# Reading a Nanobody Interface on Alcohol Dehydrogenase 2

Target, alcohol dehydrogenase 2 from Pseudomonadota (possibly a single domain of it): MGATAFQKGLGGMHALAHPIGALFDSHHGMTNATLMPYVLAFNQSAIEQRIARLAAYMGLPDASFEGFLQFVLRLRALVGVPHTLGELGVDATRSDEIAEMAVQDPSAGGNPIRFDLSAAKQILAKAFAGVIG

Starting binder, a nanobody numbered sequentially along the chain: QVQLQESGGGLVQAGGSLRLTCALSERNVGVYTFGWFRQPPGKEREFVASLSWFFGRTHYTDSVKGRFTISRDNAENTLYLQMNSLKTEDTAVYYCAAALELGATREGEYDYWGQGTQVTVSS

Predicted complex (target, then binder):
Amino acid sequence: MGATAFQKGLGGMHALAHPIGALFDSHHGMTNATLMPYVLAFNQSAIEQRIARLAAYMGLPDASFEGFLQFVLRLRALVGVPHTLGELGVDATRSDEIAEMAVQDPSAGGNPIRFDLSAAKQILAKAFAGVIG
Amino acid sequence: QVQLQESGGGLVQAGGSLRLTCALSERNVGVYTFGWFRQPPGKEREFVASLSWFFGRTHYTDSVKGRFTISRDNAENTLYLQMNSLKTEDTAVYYCAAALELGATREGEYDYWGQGTQVTVSS
């Protein structure tokens, strides 16, 4: 319940996944799973307390935003989700096109932090790099 | 399982610089904290520096702060230890290692280890 409802509140994730699926014929669920850590990190300031509470409810050893994000990274690796958009098969040279389509997507308004072109580009850059720091 | 291979060790004069490289054979390096440890002659292995790959967070033992820099190359799956202003006390076998725990700085938290590379600092 909490995890599913929370995922629906990540409008930027869905806004990016739609054009990626359209351009590269990727599975929507796999694309969301690939993007999730980077979108979570982008939204940290708006969702940190809610995620910490979710981590505590789940019984994670580290009941914090970072503990939850580490759990997501480990789960993705365990079940074979690509770590980067490049590994998913997304062409990095089309990053600007993906970002422009994403900010026009109906889901863009559902992101916790304002999801504009700069936000879309930042998230994509991290998702291609495979790191947030 | 992550496999680690150190290189870049050698003989260097005090005050000099050396860069150690750790090649990583794991595709999902983002789930790990990587560390450098060293074993001086006749002493126990000790922590030098660590980097949590995904987050970019680093830790250093006090004796190397300001002189050593741990870093990563995402494209090459490579971990580095840049060692500047080397002292004879830095002479040791240097190991790279990987841990699943964020921010790991203790030897017992590290599950995967390289074979080590010798660094000798002469006066």
């Amino acid at each position: 319940m909490g995890a599913t409802a929370f995922q629906k509140g990540l409008g930027g994730m869905h806004a990016l996944a739609h054009p990626i699926g359209a351009l590269f014929d990727s599975h929507h669920g796999m694309t969301n799973a690939t993007l999730m850590p980077y979108v979570l990190a982008f939204n940290q300031s708006a969702i940190e307390q809610r995620i910490a509470r979710l981590a505590a409810y789940m019984g994670l050893p580290d009941a914090s935003f970072e503990g939850f994000l580490q759990f997501v990274l480990r789960l993705r690796a365990l079940v074979g989700v690509p770590h980067t958009l490049g590994e998913l098969g997304v062409d990095a040279t089309r990053s600007d096109e993906i970002a422009e389509m994403a900010v026009q997507d109906p889901s863009a308004g559902g992101n916790p932090i304002r999801f504009d072109l700069s936000a879309a580009k930042q998230i994509l850059a991290k998702a291609f790099a495979g790191v947030i720091g | 399982q992550v496999q680690l291979q150190e290189s870049g060790g050698g003989l260097v004069q005090a005050g000099g610089s050396l860069r150690l490289t750790c090649a990583l054979s794991e595709r999902n390096v983002g789930v790990y904290t990587f560390g450098w440890f060293r074993q001086p002659p006749g002493k126990e292995r000790e922590f030098v520096a660590s980097l949590s790959w995904f987050f970019g967070r680093t830790h250093y033992t006090d004796s190397v702060k300001g002189r050593f820099t741990i870093s990563r190359d995402n494209a090459e799956n490579t971990l580095y230890l840049q060692m500047n202003s080397l002292k004879t006390e830095d002479t040791a076998v240097y190991y790279c290692a990987a841990a699943l725990e964020l921010g790991a700085t203790r030897e017992g938290e590290y599950d995967y280890w390289g074979q080590g590379t010798q660094v000798t600092v002469s006066s």

Where does this nanobody sit? It lies across target helices carrying Tyr38, Glu66, Leu69, Gln70, Leu73, Arg74 and Ala77, and against loops holding His83 and the stretch from Gly130 to Gly133. Much of this surface is apolar, with a negative charge at Glu66 and a positive one at Arg74.

All three binder CDRs take part. In CDR1, Asn28 and Val31 meet the helices. In CDR2, Phe54 and Phe55 cover apolar residues while Arg57 pairs with Glu66. In CDR3, Leu100 and Leu102 reach Arg74 and Gln70. From the framework, Arg72 and Asn74 touch the Val131 loop.

Structures and outcomes alike are computed by a structure prediction model that scores the interface, and no experiment has confirmed them. Each trial changes the running best, which at first is the starting binder.

## 1. Gly30Ser + Arg57Tyr

What happens if a CDR1 glycine gains a small side chain while a CDR2 arginine becomes tyrosine? Binder Gly30 only grazes target Leu73 and His83. Arg57 forms a salt bridge with target Glu66.

The pair is predicted to be severely damaging, so the running best stays put. The model finds no placement it trusts, and new contacts can't be read. A likely factor is that tyrosine has no positive charge to offer Glu66, though the trial doesn't separate the two edits.

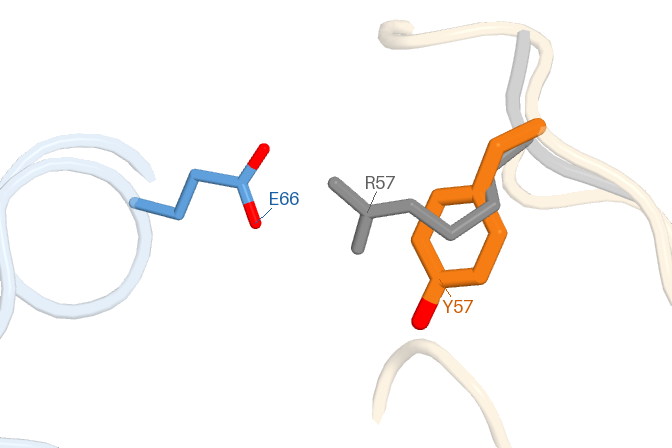
Binder Arg57Tyr beside target Glu66, with the old side chain in gray, the new one in orange and the target in blue, laid onto the earlier pose. These views use one predicted model apiece and draw its polar contacts as dashes; a bond that most other predictions lack is treated as absent in the text.

## 2. Phe54Glu + Arg57Tyr

Could an acid stand in for Phe54, with Arg57Tyr alongside? Phe54, in CDR2, packs against target Tyr38, Leu69, Leu73, His83, Gly130, Val131 and Ile132, and its backbone hydrogen-bonds with the backbones of Ile132 and Gly133. Arg57 holds its salt bridge to Glu66.

Predicted affinity is far lower, and the running best is unchanged. Again no reliable pose emerges. Glutamate probably suits such apolar surroundings poorly, but the loss of Arg57 may matter as much.

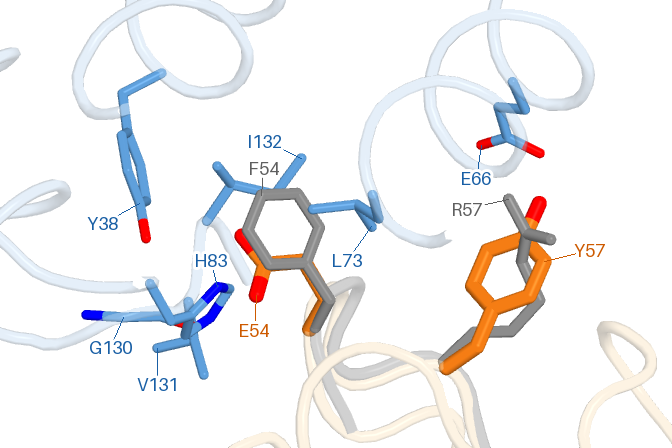
Binder Phe54Glu and Arg57Tyr, laid onto the earlier pose, near target Tyr38, Glu66, Leu73, His83 and Ile132.

## 3. Asn28Arg + Leu102Ile

Would a long, charged side chain help CDR1, with a reshaped aliphatic one in CDR3? Asn28 packs on target Ala77, and Leu102 packs on target Gln70.

Together these edits are predicted to diminish binding greatly, and neither is kept. The model can't place the variant with confidence. One plausible reason is that arginine brings bulk and charge to a spot beside small, apolar Ala77. Leu102Ile can't be ruled out as a contributor.

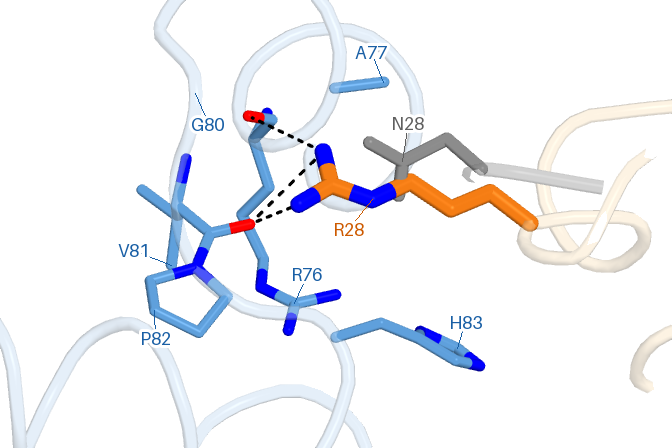
Binder Asn28Arg near target Arg76, Ala77, Val81 and His83.

## 4. Phe55Tyr + Glu101Arg

What does one added hydroxyl do at position 55, when a CDR3 charge is reversed too? Phe55 packs on target Glu66, Leu69 and Ile132. Glu101 makes only marginal contact with target Arg74.

The model's answer is a large drop in predicted affinity, so both edits are dropped. The interface is no longer confidently resolved. The charge reversal may contribute, since it puts a positive side chain near positive Arg74, but the effect can't be assigned to either edit.

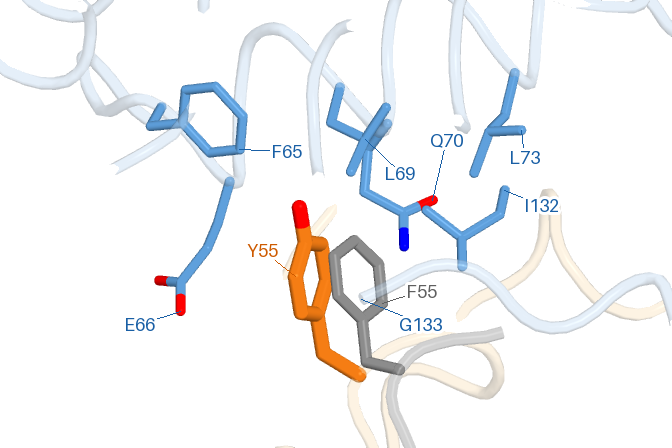
Binder Phe55Tyr near target Phe65, Glu66, Leu69, Gln70 and Ile132.

## 5. Asn28Val + Arg57His

If arginine is too bulky at 28, is valine better, and can histidine do Arg57's job? Asn28 still rests on target Ala77, and Arg57 still pairs with target Glu66.

This combination is predicted to be strongly damaging, and the running best stands. No dependable contacts can be reported. Histidine is shorter than arginine and often uncharged, so it may serve Glu66 less well. What Asn28Val does alone remains unknown.

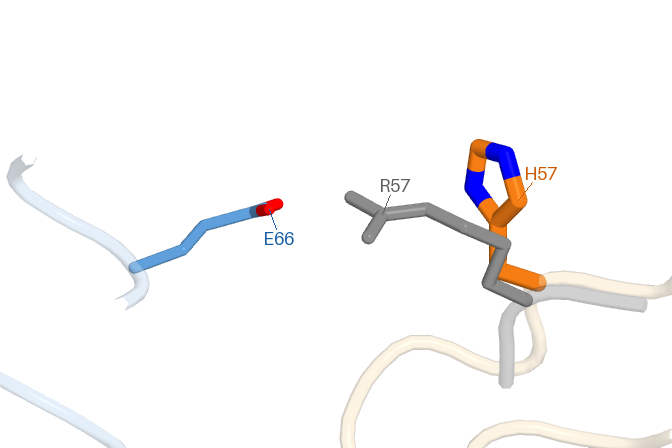
Binder Arg57His, laid onto the earlier pose, beside target Glu66.

## 6. Phe54Leu + Leu102Ile

Is it enough for position 54 to be apolar, or does the ring matter? Phe54 covers target Tyr38, Leu69, Leu73, His83 and the Gly130 to Ile132 stretch. Leu102, edited alongside it, packs on target Gln70.

Binding is predicted to be heavily diminished, and nothing carries forward. The model offers no pose to trust. Leucine keeps the apolar character but is smaller and has no ring, so it may fill the site less fully.

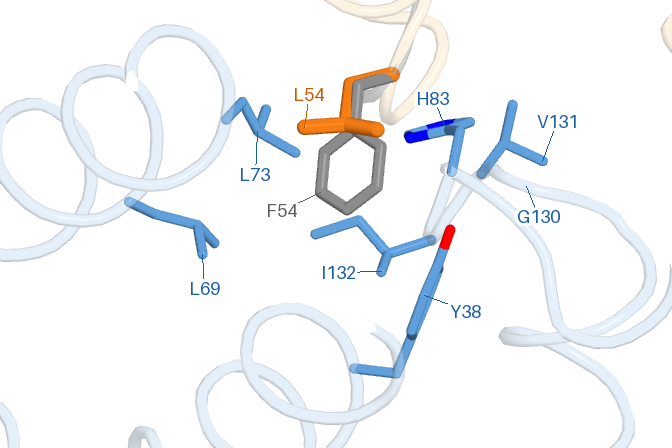
Binder Phe54Leu, laid onto the earlier pose, near target Tyr38, Leu73, His83, Val131 and Ile132.

## 7. Gly30Ser + Val31Pro

Now two neighbors in CDR1: what if Gly30 becomes serine and Val31 becomes proline? Gly30 barely reaches target Leu73 and His83. Val31 packs on Leu73, and its backbone hydrogen-bonds to target Gln70.

The pair is predicted to be advantageous, so both edits enter the running best. Ser30 now packs on His83. Pro31 keeps the backbone hydrogen bond and the Leu73 contact, and adds Arg74 and Ala77. Elsewhere, Phe55 reaches Leu73 and Leu100's backbone hydrogen-bonds to Gln70. Proline's rigidity may help hold the loop in place, though credit belongs to the pair.

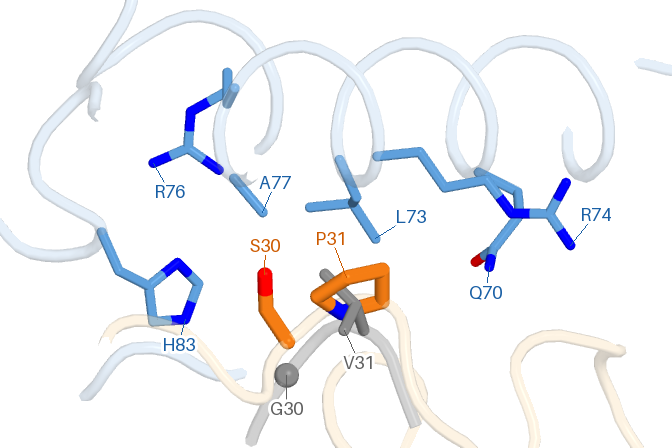
Binder Val31Pro and Gly30Ser near target Gln70, Leu73, Arg74, Ala77 and His83.

## 8. Phe54Gly + Leu102Tyr

What if the side chain at 54 is removed altogether, while CDR3 gains an aromatic one? In the running best, Phe54 also touches target Pro37, on top of its earlier apolar contacts. Leu102 packs on target Gln70.

Predicted affinity falls a long way, and the running best is retained. The variant has no confident placement. Glycine leaves nothing to cover the apolar patch, which is a likely part of the loss, with Leu102Tyr an unresolved partner.

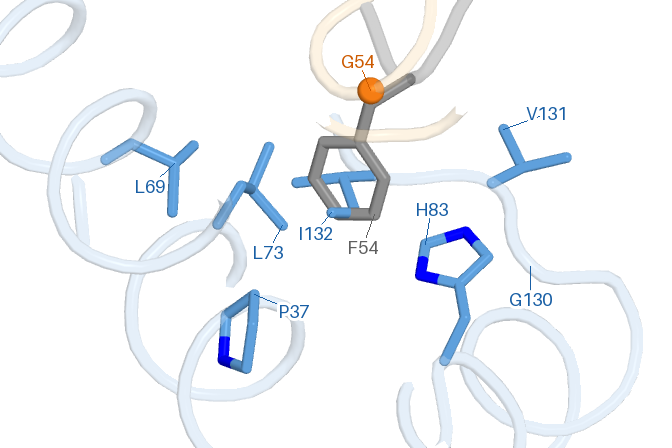
Binder Phe54Gly near target Pro37, Leu69, Leu73, His83, Val131 and Ile132.

## 9. Arg27Lys + Ser30Lys

Can CDR1 take a lysine where the new serine sits? Ser30 packs on target His83. Arg27, also changed to lysine, has no steady contact with the target.

The edits are predicted to be severely damaging and are not adopted. The model can't commit to an interface. Arg27Lys preserves charge, whereas Ser30Lys adds both length and a positive charge, so the second looks the likelier problem. That remains an inference.

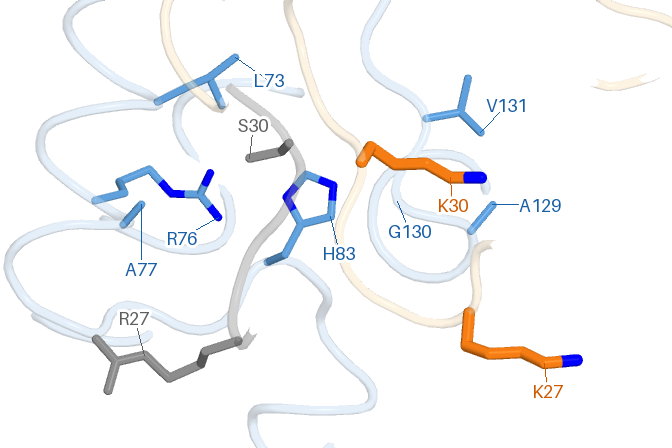
Binder Ser30Lys and Arg27Lys near target Leu73, Arg76, Ala77, His83 and Val131.

## 10. Asn28Tyr + Pro31Gly

Might an aromatic ring at 28 make up for a bare glycine at 31? Asn28 packs on target Ala77 and His83. Pro31 packs on Leu73, Arg74 and Ala77, with its backbone hydrogen-bonded to Gln70.

The prediction is a large loss of binding, so Asn28 and Pro31 remain. No contacts can be read with confidence. Glycine gives up proline's packing surface and its rigidity, which may hurt, but the tyrosine changes at the same time.

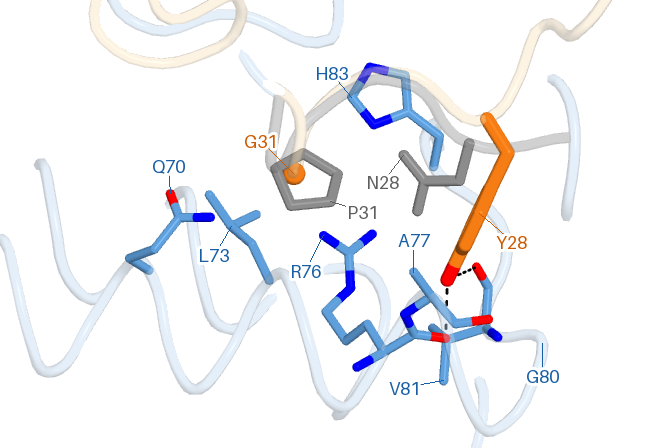
Binder Asn28Tyr and Pro31Gly near target Gln70, Leu73, Ala77, Val81 and His83.

## 11. Phe54Ile + Leu102Gln

Does a branched aliphatic side chain fare differently at 54, with a polar one at 102? Phe54 still spans the apolar patch from target Pro37 to Ile132, and Leu102 still packs on target Gln70.

Far lower predicted affinity is the result, and the running best holds. Once more the pose is unreliable. Isoleucine, like leucine, is smaller than phenylalanine and lacks its ring, so reduced coverage is a reasonable guess. Leu102Gln may add to the harm.

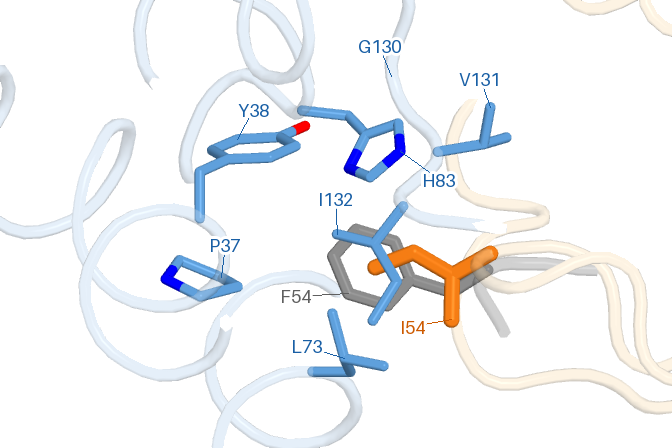
Binder Phe54Ile, laid onto the earlier pose, near target Pro37, Tyr38, Leu73, His83 and Ile132.

## 12. Pro31Val + Phe54Tyr

Suppose the ring at 54 is kept but gains a hydroxyl, while position 31 returns to valine. Is that tolerated? Pro31 touches target Leu73, Arg74 and Ala77 and hydrogen-bonds to Gln70 through its backbone. Phe54 fills its usual apolar site.

It is not: the pair is predicted to be strongly damaging, and neither edit is kept. The model loses its confident placement. Tyrosine's polar hydroxyl may be unwelcome in the apolar surroundings, though the return to valine changes CDR1 as well.

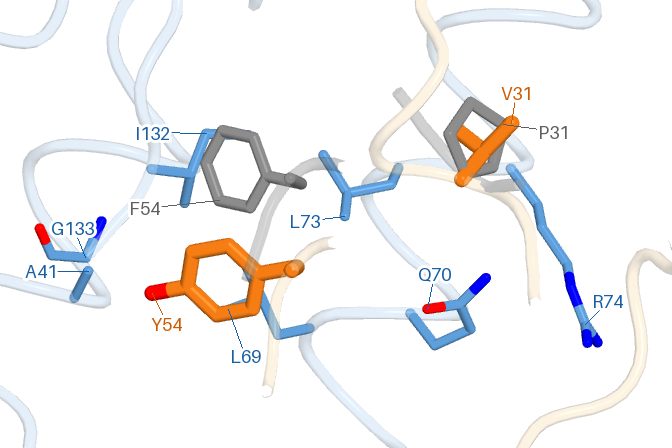
Binder Phe54Tyr and Pro31Val near target Leu69, Gln70, Leu73, Arg74 and Ile132.

## 13. Phe55Trp + Gly103Arg

What if position 55 receives a larger ring system and CDR3 a new positive charge? Phe55 packs on target Glu66, Leu69 and Leu73. Gly103 has no steady target contact.

The two edits are predicted to boost binding, and both join the running best. Trp55 packs on Phe65, Glu66, Leu69 and Ile132 and hydrogen-bonds to Gln70. Arg103 forms a salt bridge with Glu66, and Leu102 now packs there too. Some contacts go: Pro31 with Ala77, and the backbone hydrogen bonds from Phe54 to Gly133 and from Leu100 to Gln70. Broader aromatic packing and the added charge pairing probably outweigh these, but their shares are unknown.

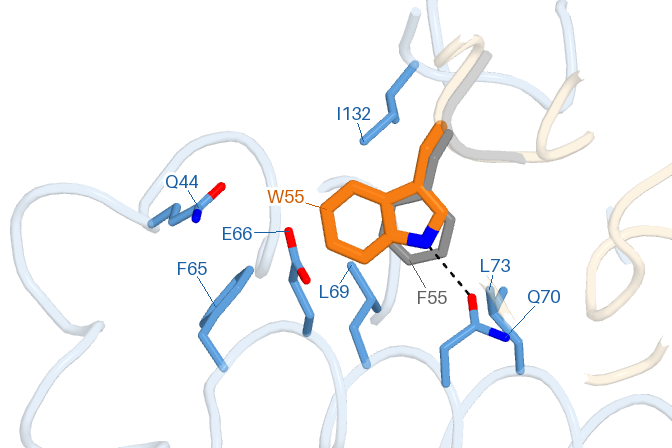
Binder Phe55Trp near target Phe65, Glu66, Leu69, Gln70 and Ile132.

## 14. Phe54Leu + Leu102Ile

Does a pair tried earlier behave differently now that Trp55 and Arg103 are present? Phe54 packs on target Pro37, Tyr38, Leu73, His83, Gly130, Val131 and Ile132. Leu102 packs on Glu66 and Gln70.

The new setting offers no rescue: binding is again predicted to diminish greatly, and the running best is unchanged. No trustworthy pose results. The smaller, ringless leucine remains a plausible cause, with Leu102Ile still entangled.

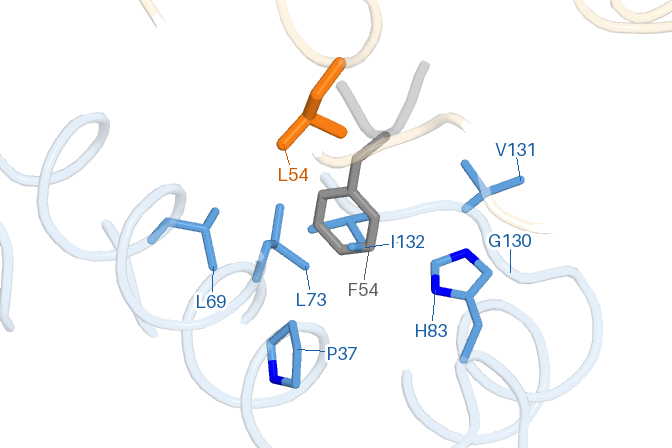
Binder Phe54Leu near target Pro37, Leu69, Leu73, His83, Val131 and Ile132.

## 15. Ser30Arg + Pro31Leu

Can CDR1 carry an arginine at 30 if leucine follows it? Ser30 packs on target His83. Pro31 packs on Leu73 and Arg74, with its backbone hydrogen-bonded to Gln70.

The pair is predicted to be severely damaging and is set aside, yet this time contacts can be read. Arg30 packs on and hydrogen-bonds to His83, and Leu31 keeps all of Pro31's contacts. Arg103 even gains a salt bridge with target Asp62. Against that, Asn28 loses Ala77 and His83, and Phe54 loses Pro37. Arg30 also sits close to target Arg76, so repulsion between like charges may contribute.

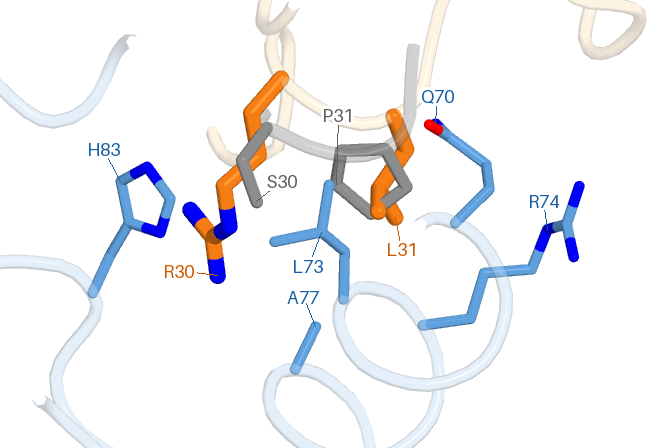
Binder Pro31Leu and Ser30Arg near target Gln70, Leu73, Arg74, Ala77 and His83.

## 16. Asn28Asp + Ser30Ile

What if 28 becomes acidic and 30 becomes apolar? Asn28 packs on target Ala77 and His83, and Ser30 packs on His83.

Predicted affinity is much lower, so Asn28 and Ser30 stay. Asp28 keeps Ala77 but loses His83, while Ile30 still packs on His83. One lost contact hardly accounts for so large a drop, and the contacts offer no fuller explanation.

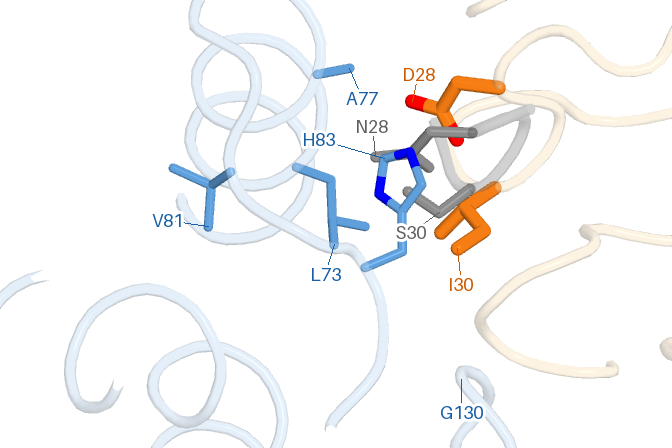
Binder Asn28Asp and Ser30Ile near target Leu73, Ala77, Val81, His83 and Gly130.

## The overall best

The running best at this point is the overall best: the starting binder with Gly30Ser, Val31Pro, Phe55Trp and Gly103Arg. Its predicted affinity is far higher than the starting binder's, and its modelled interface is confident.

Final binder: QVQLQESGGGLVQAGGSLRLTCALSERNVSPYTFGWFRQPPGKEREFVASLSWFWGRTHYTDSVKGRFTISRDNAENTLYLQMNSLKTEDTAVYYCAAALELRATREGEYDYWGQGTQVTVSS

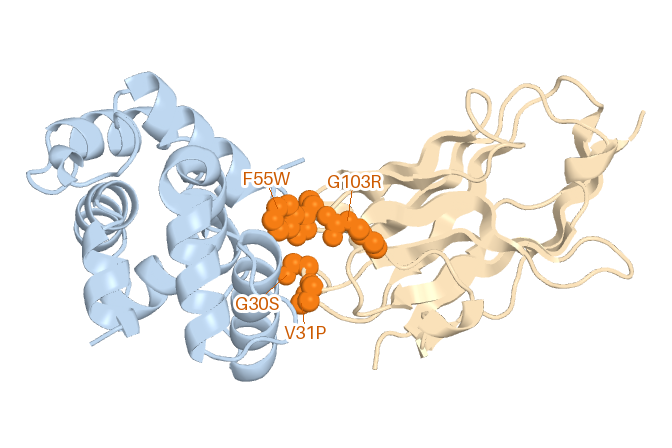
The whole final complex, with the target in pale blue, the binder in pale orange and the side chains that differ from the start as orange spheres.

## What this target wants from a binder

What do the predictions favor? At the center, phenylalanine at binder position 54, set against target Pro37, Tyr38, Leu73, His83 and the Gly130 to Ile132 loop. Glutamate, glycine, leucine, isoleucine and tyrosine there all appear in strongly damaging pairs. Beside it, position 55 favors a broad aromatic: tryptophan appears in an advantageous pair, tyrosine in a damaging one.

Target Glu66 calls for positive charge. Arg57 supplies it throughout, and Arg103 adds a second salt bridge in the final design. Tyrosine and histidine at 57 occur only in damaging pairs.

CDR1 favors Asn28, a small Ser30 and Pro31. Lysine, arginine and isoleucine at 30 all accompany large losses, as do glycine, valine and leucine at 31, and arginine, valine, tyrosine and aspartate at 28. In CDR3, keeping Leu102 is the safer choice, since isoleucine, tyrosine and glutamine all came in damaging pairs. Framework residues Arg72 and Asn74, never edited, support the loop around target Val131.

So the predictions favor keeping a full aromatic surface over the apolar patch, placing positive charge at Glu66, and avoiding bulk or added positive charge at position 30. Every trial changed two residues at once, so each of these lessons about a single position is a well-grounded suspicion, not an isolated effect.